Interviewer: The target is the phosphocarrier protein HPr from Negativicutes: MCQTVHCAVKGRLVGFRFILDGSDCIMTQEVVTIENKTGIHARPASIFVQTATKFKSKIQLKAKGKTVDAKSILMIMSLGLVKGTEITILADGPDEADAVKALKDLVDSKFGEE

The starting binder is an antibody Fv: VH: QVQLVQSGAEVKKPGASVKVSCKASGYNFKYREINWMRQAPGQGLEWMGWIYPVVDLTTYADKFQGRVTFTLDTSISTAYMELSRLRSDDTAVYYCARDGSISTNPAVDKWGQGTLVTVSS VL: DVVMTQSPLSLPVTLGQPASISCRSSQSLLDDDDNNLLHWYLQKPGQSPQLLIYLASKRAWGVPDRFSGSGSGTDFTLKISRVEAEDVGVYYCMQNLDLRATFGQGTKLEIK

Backbone model:
Amino acid sequence: MCQTVHCAVKGRLVGFRFILDGSDCIMTQEVVTIENKTGIHARPASIFVQTATKFKSKIQLKAKGKTVDAKSILMIMSLGLVKGTEITILADGPDEADAVKALKDLVDSKFGEE
Amino acid sequence: QVQLVQSGAEVKKPGASVKVSCKASGYNFKYREINWMRQAPGQGLEWMGWIYPVVDLTTYADKFQGRVTFTLDTSISTAYMELSRLRSDDTAVYYCARDGSISTNPAVDKWGQGTLVTVSS
Amino acid sequence: DVVMTQSPLSLPVTLGQPASISCRSSQSLLDDDDNNLLHWYLQKPGQSPQLLIYLASKRAWGVPDRFSGSGSGTDFTLKISRVEAEDVGVYYCMQNLDLRATFGQGTKLEIK
Repeated sequence: MCQTVHCAVKGRLVGFRFILDGSDCIMTQEVVTIENKTGIHARPASIFVQTATKFKSKIQLKAKGKTVDAKSILMIMSLGLVKGTEITILADGPDEADAVKALKDLVDSKFGEE
Repeated sequence: QVQLVQSGAEVKKPGASVKVSCKASGYNFKYREINWMRQAPGQGLEWMGWIYPVVDLTTYADKFQGRVTFTLDTSISTAYMELSRLRSDDTAVYYCARDGSISTNPAVDKWGQGTLVTVSS
Repeated sequence: DVVMTQSPLSLPVTLGQPASISCRSSQSLLDDDDNNLLHWYLQKPGQSPQLLIYLASKRAWGVPDRFSGSGSGTDFTLKISRVEAEDVGVYYCMQNLDLRATFGQGTKLEIK
């Protein structure tokens, strides 16, 4: 399930719309658990980073109390993302919803591992 | 049983485009890469690129960048390769192939039967 | 691009004798897990290529144990301990490190 996280701003609901005081800052995030046997390193990490790089949004991955740039192979590898690790994918930008969905779908597919 | 069935042979003139289809069955199409290769008559294999259906991620070999486009129709488990501005040296058999697994068997392991494309004036 | 160089390009072999094919890459094919992203294929006359060996040394399903692969980094070898008539065809090495692939030129194995 994709979750949308609004920036910490004051807002109000008007009809079917949510109106934010100040800047309109909408950030999309999704929580997913790594289920592939090898985790996110080597080829899975390369595919993850290249997928993230398709999008204009700023994308971060949060795991193990750290938040890193999801477009950086070095930062992704530094997290030691193994099977069973819960990660949060955060995107902020014009294609943030598409970015989060793509990366979640990739992890949920187990990178084609059984 | 895993099967990749390609569209039939084509004859094209220089400057035209060709679109080869590759219909997959026997596995979850969304979760495996599709690679495209070609082989000119009497020549070796040449990798053209791949597409990963889960996220519509493409990588094209530098030689084909700007002339080749990979697309998908996931509703019928079919991949497409379109090559534009054809030249006579694009005459070749074109293959689609899927990988075994991204991390445990990243080699292409199941190949289509090939599609002959002949480019002649 | 990573350049893959095979030798020999033509390999006539007597039935029942061993055969050896070399593949050298222009850069290391080791990934971060110490796997060699190097694979071997056989294309029999008139057929699509078929996978023989993946990750340098692992036999694909159904491949006879007379086929073996070895090597690491930049130098790789495919060996056939006893060549049979069905082994005739063109052998290719292929690397796909960094999500990009290249093939060697091919080695044509023939029975003399």

How does it sit?

Designer: All structures and binding effects here are computed, and only experiments could confirm them. Numbering is sequential along each chain; H: and L: mark the antibody's heavy and light chains, and unprefixed residues are the target's.

In CDR-H3, H:Ile102 rests against Arg43, Pro44, Ile47 and Phe111. CDR-H2 lies across helical residues including Ile47, Lys54 and Leu106. In CDR-H1, H:Arg32 and H:Glu33 form salt bridges with Glu114 and Arg43 respectively, while CDR-L3 also meets Arg43.

Interviewer: What does H:G100P/H:I102S do?

Designer: Predicted affinity falls sharply. H:Gly100 has no stable contact, whereas H:Ile102 covers a largely hydrophobic patch that serine probably suits poorly. The mutant cannot be placed reliably, and this pair alone cannot separate the two effects.

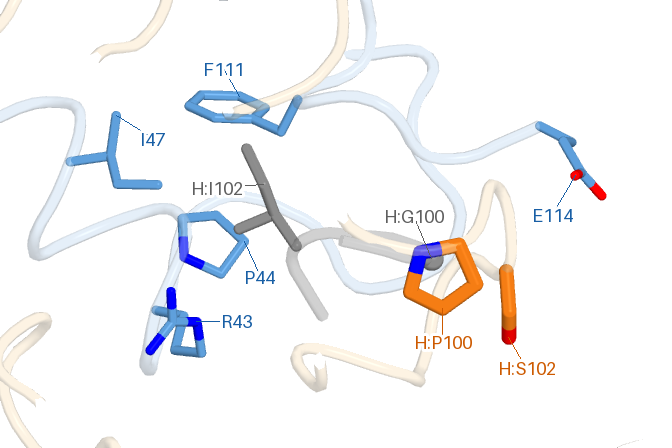
H:G100P/H:I102S overlaid on the earlier pose near Arg43, Ile47 and Phe111, with old side chains gray, new ones orange and target residues blue. In every panel, a dashed line is a polar contact in that particular model; a bond that most other predictions lack is treated as absent in the text.

Interviewer: And H:E33L/H:G100P?

Designer: It comes out far ahead in the prediction and becomes the template for further mutations. H:Leu33 gives up the Arg43 salt bridge, and H:Pro100 only grazes Gly112. However, H:Trp50 now meets Ile47, while L:Leu37 and the L:Leu97 backbone engage Arg43. Proline may stiffen the loop, or leucine may let its neighbours settle differently; neither can be credited alone.

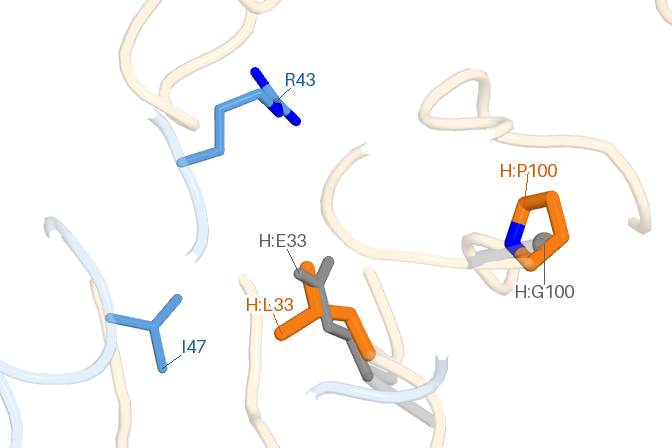
H:E33L/H:G100P beside Arg43 and Ile47.

Interviewer: How about H:Y52W/H:P100L?

Designer: The predicted effect is negative. Tryptophan keeps Ile47 and Leu106 and adds Phe111, while leucine, like proline, merely brushes Gly112. But H:Ile102 loses its packing against Arg43 and Pro44, so the larger ring or the missing proline may displace CDR-H3.

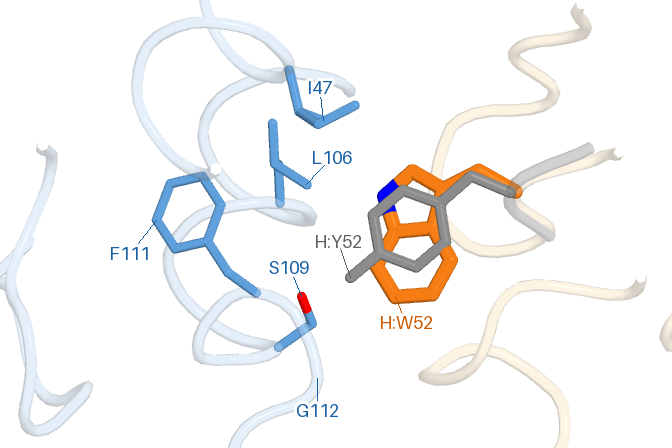
H:Y52W with Ile47, Leu106 and Phe111.

Interviewer: What happens with H:I102S alone?

Designer: It is far inferior by the score, with no dependable binding arrangement. This isolates the isoleucine's importance in this template: a small polar replacement presumably leaves the patch around Pro44, Ile47 and Phe111 without hydrophobic cover.

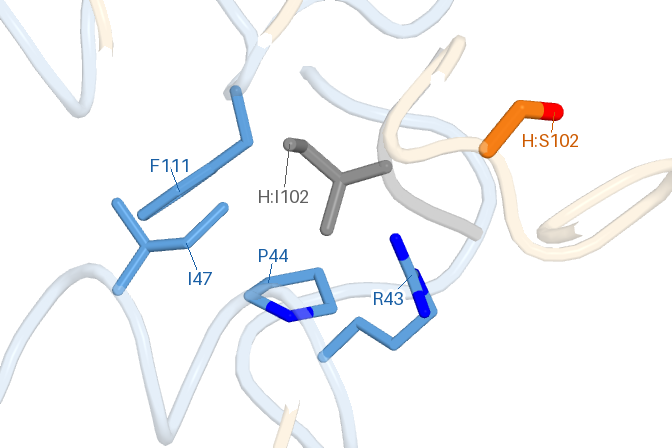
H:I102S among Arg43, Pro44, Ile47 and Phe111.

Interviewer: And H:Y52L/H:D56N/H:S101A?

Designer: Predicted affinity is about unchanged, so the template stays. Leucine only skims Ile47 and Leu106, where tyrosine packs. H:Asn56 keeps the hydrogen bond to Lys54, which uses the antibody's backbone, and H:Ala101 trades Glu113 packing for a faint touch on Gly112. The thinner contacts are either tolerated or offset.

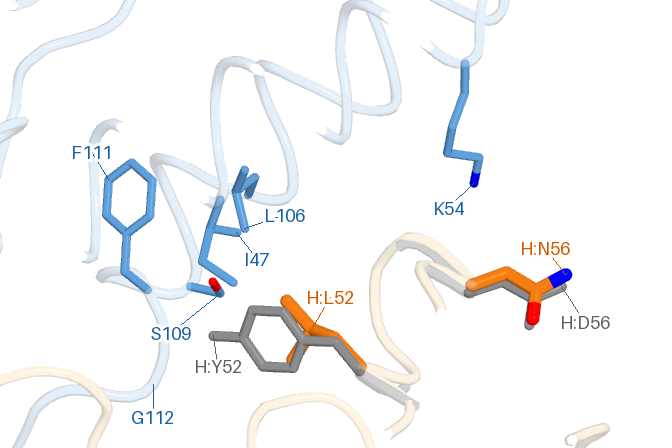
H:Y52L/H:D56N near Ile47, Lys54 and Leu106.

Interviewer: What about H:I102S/H:T104S?

Designer: This mutant lands far behind in the prediction, and its placement is uncertain. H:Thr104 scarcely reaches Thr38 and Glu113 to begin with. Since H:I102S alone is similarly costly, it probably accounts for the drop.

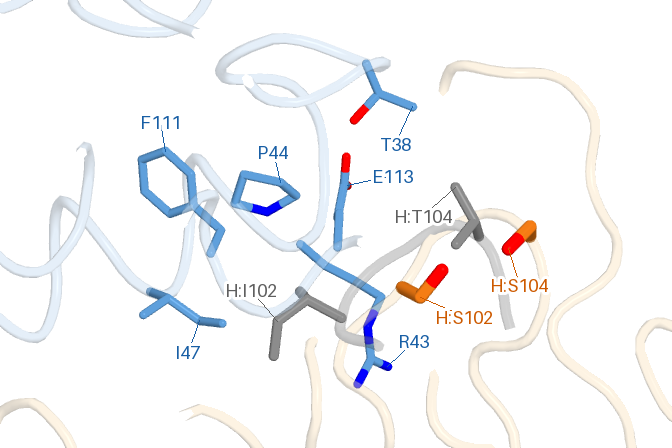
H:I102S/H:T104S with Thr38, Ile47, Phe111 and Glu113.

Interviewer: How does H:Y52A/H:S101A/H:I102N fare?

Designer: Predicted affinity falls steeply, and no trustworthy complex emerges. The mutations remove the ring against Ile47 and Leu106, trim the serine beside Glu113, and put a polar amide at the hydrophobic patch. Lost nonpolar packing is a plausible cause, though the shares are unknown.

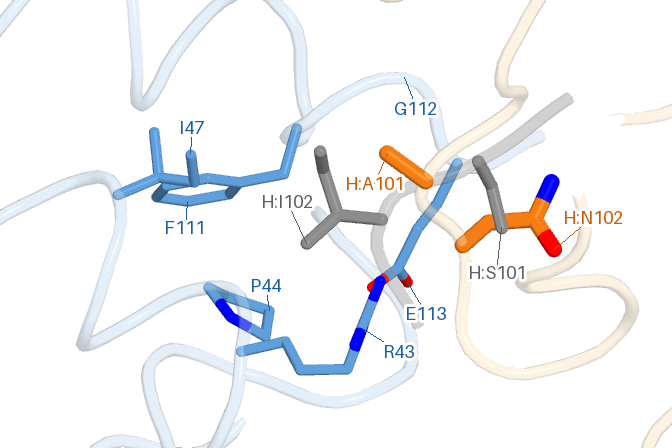
H:S101A/H:I102N overlaid on the earlier pose near Ile47, Phe111 and Glu113.

Interviewer: And H:S101H/H:I102L?

Designer: It is roughly level by the score and is not carried forward. Histidine lies against Glu113 as serine does. Leucine retains Ile47, Phe111 and the backbone hydrogen bond to Arg43, though not the packing on Arg43 and Pro44, and H:Asp99 gains a salt bridge to Arg43. Another aliphatic side chain seems acceptable here.

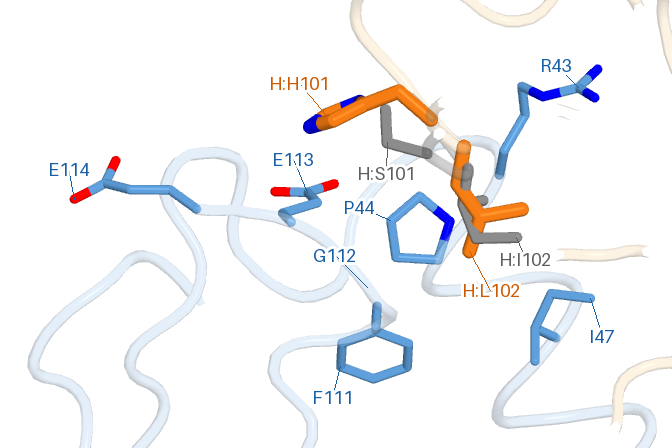
H:S101H/H:I102L beside Arg43, Ile47, Phe111 and Glu113.

Interviewer: What does H:R32Q/L:L99D do?

Designer: Predicted affinity falls. Glutamine loses arginine's salt bridge to Glu114 and hydrogen bond to the Gly112 backbone. L:Asp99 exchanges packing on Arg43 and Ile47 for an Arg43 salt bridge and hydrogen bonds to Ser46 and Gln50, while other light-chain contacts with Arg43 disappear. The new polar bonds apparently do not repay these losses.

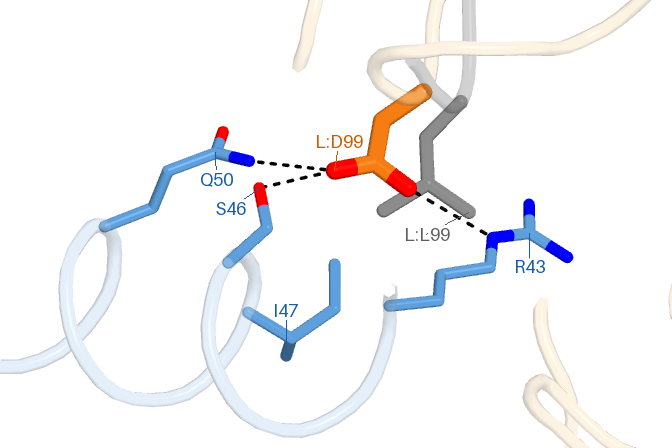
L:L99D with Arg43, Ser46, Ile47 and Gln50.

Interviewer: What about H:Y31H?

Designer: The predicted effect is positive, and this becomes the template. The smaller ring in CDR-H1 rests on Ser109 just as tyrosine does. Elsewhere, H:Ser101 gains contact with Gly112 and L:Asp33 with His41. The benefit may be indirect, since the local contact doesn't explain it.

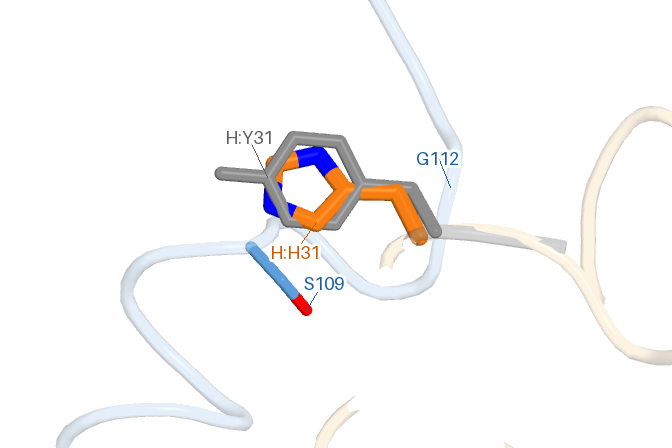
H:Y31H near Ser109 and Gly112.

Interviewer: And H:D99S/H:S101V/H:I102S?

Designer: Predicted affinity rises, and all three mutations enter the template. Position H:99 has no stable contact before or after. H:Val101 leaves the old serine's place by Gly112 and Glu113 and takes over the isoleucine's contacts with Arg43, Pro44, Ile47 and Phe111. H:Ser102 hydrogen-bonds to Glu113 and the Phe111 backbone, and the H:Pro100 backbone now bonds to Arg43.

The loop appears to shift by one residue. That would explain why serine at H:102 is now tolerated: its neighbour supplies the hydrophobic cover.

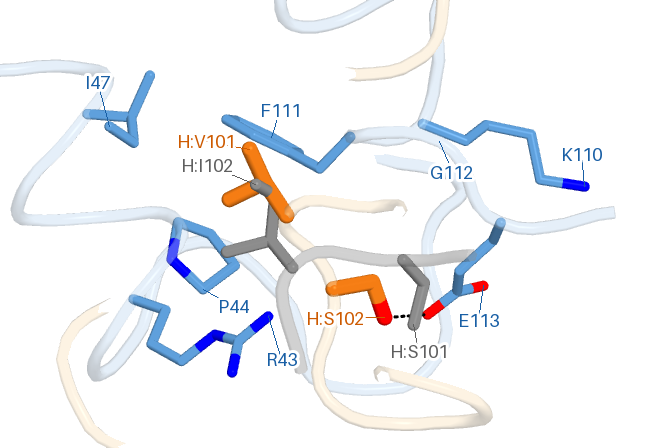
H:S101V/H:I102S among Arg43, Pro44, Ile47, Phe111 and Glu113.

Interviewer: How does L:N96W fare?

Designer: It is much inferior by the score. This CDR-L3 position keeps its backbone bond to Arg43 and adds packing there, but H:Pro100 loses Arg43 and Gly112, and H:Val101 loses its backbone bond with Phe111. The bulky ring may push CDR-H3 out of position.

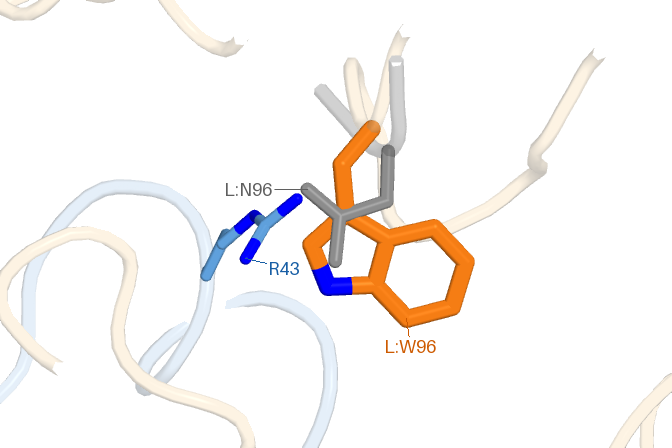
L:N96W beside Arg43.

Interviewer: What about H:V55L/H:S102H?

Designer: The predicted effect is strongly negative, with no reliable pose to inspect. In the template, H:Val55 fits against Thr51, Ala102 and Leu106 of the target, and H:Ser102 bonds to Glu113. Either replacement might fit its site poorly, but which matters is unresolved.

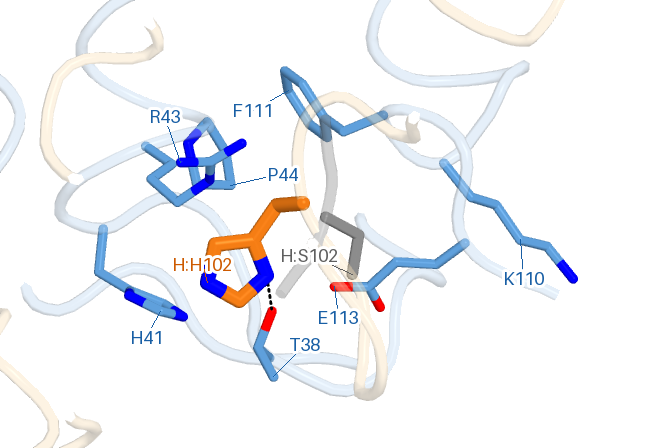
H:S102H with Thr38, His41, Arg43, Phe111 and Glu113.

Interviewer: And H:V54L/L:A101P?

Designer: It comes out far behind in the prediction. Leucine keeps valine's contacts with Asp105 and Leu106, and neither residue at L:101 steadily touches the target. Yet H:Pro100 loses its contacts and H:Val101 its backbone bond with Phe111. That suggests an indirect disturbance of CDR-H3, outweighing a new bond from H:Thr59 to Gln50.

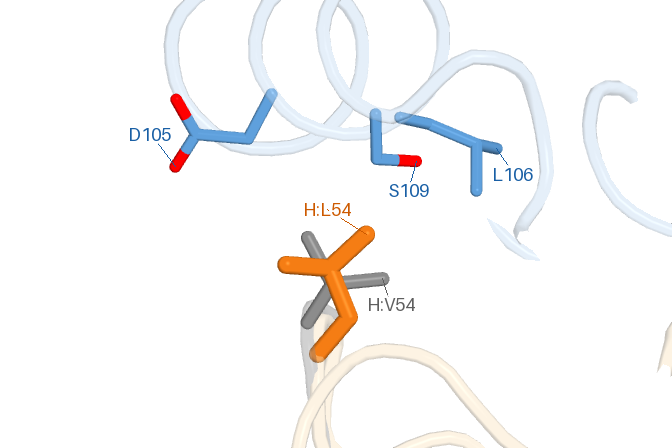
H:V54L near Asp105, Leu106 and Ser109.

Interviewer: What does H:L57W do?

Designer: Predicted affinity drops heavily, and the mutant has no convincing placement. H:Leu57 lies along the helix at Ile47, Gln50 and Lys54, where there is probably too little room for a rigid indole.

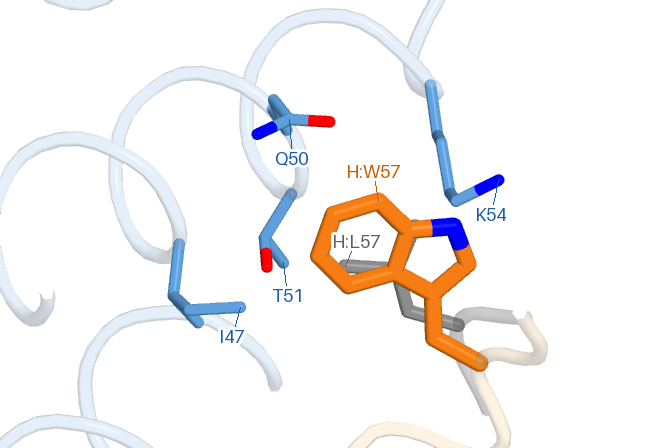
H:L57W beside Ile47, Gln50, Thr51 and Lys54.

Interviewer: How about H:D56W/H:S102W?

Designer: By the score, it is inferior. H:Trp56 preserves the backbone bond to Lys54. H:Trp102 reaches Thr38, His41 and Arg43 and makes backbone bonds with Phe111 and Glu113, but the serine hydroxyl is gone. H:Thr104 also loses Glu113, and H:Pro100 its bond to Arg43. The added packing seems not to compensate.

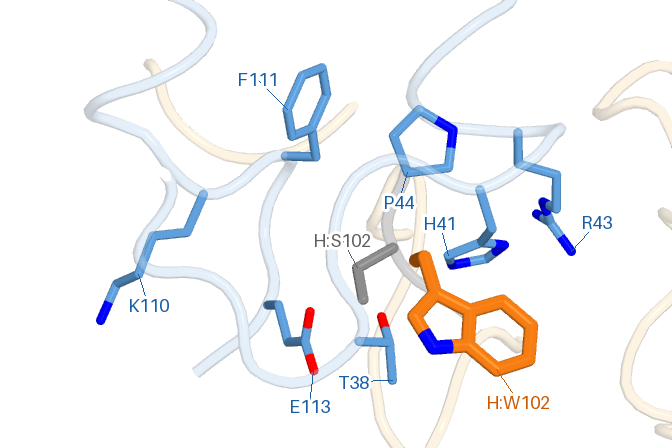
H:S102W with Thr38, His41, Arg43, Phe111 and Glu113.

Interviewer: Which design is best overall?

Designer: The one carrying H:Y31H/H:E33L/H:D99S/H:G100P/H:S101V/H:I102S. It is far ahead of the start in the prediction, with a confidently modelled interface: VH: QVQLVQSGAEVKKPGASVKVSCKASGYNFKHRLINWMRQAPGQGLEWMGWIYPVVDLTTYADKFQGRVTFTLDTSISTAYMELSRLRSDDTAVYYCARSPVSSTNPAVDKWGQGTLVTVSS VL: DVVMTQSPLSLPVTLGQPASISCRSSQSLLDDDDNNLLHWYLQKPGQSPQLLIYLASKRAWGVPDRFSGSGSGTDFTLKISRVEAEDVGVYYCMQNLDLRATFGQGTKLEIK

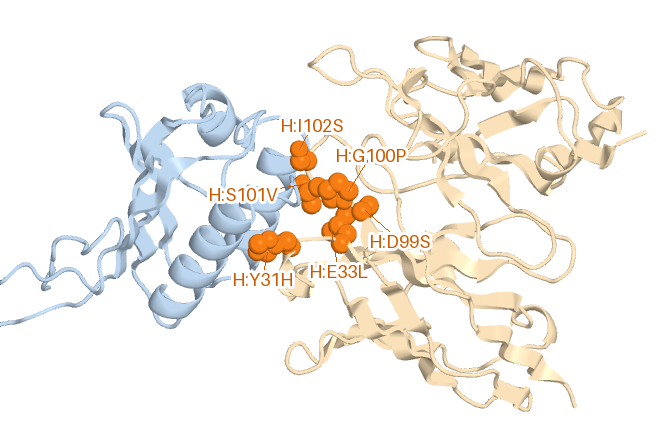
The final complex, with the target pale blue, the binder pale orange and side chains that differ from the start as orange spheres.

Interviewer: So what does this target want from a binder?

Designer: The predictions favor an aliphatic CDR-H3 side chain against Arg43, Pro44, Ile47 and Phe111, supplied by either H:Ile102 or H:Val101. Around it, they favor backbone hydrogen bonds to Arg43 and Phe111, small hydroxyl residues at H:102 and H:104 for Glu113, and probably arginine at H:32 for Glu114. Histidine is preferred to tyrosine at H:31. On the helices, the best design keeps H:Tyr52 and modest aliphatic residues at H:54, H:55 and H:57, while light-chain leucines flank Arg43, which appears not to need a salt bridge.

They disfavor leaving the hydrophobic patch with only polar partners, placing tryptophan at H:57 or L:96, and gaining contacts at the expense of CDR-H3's backbone bonds.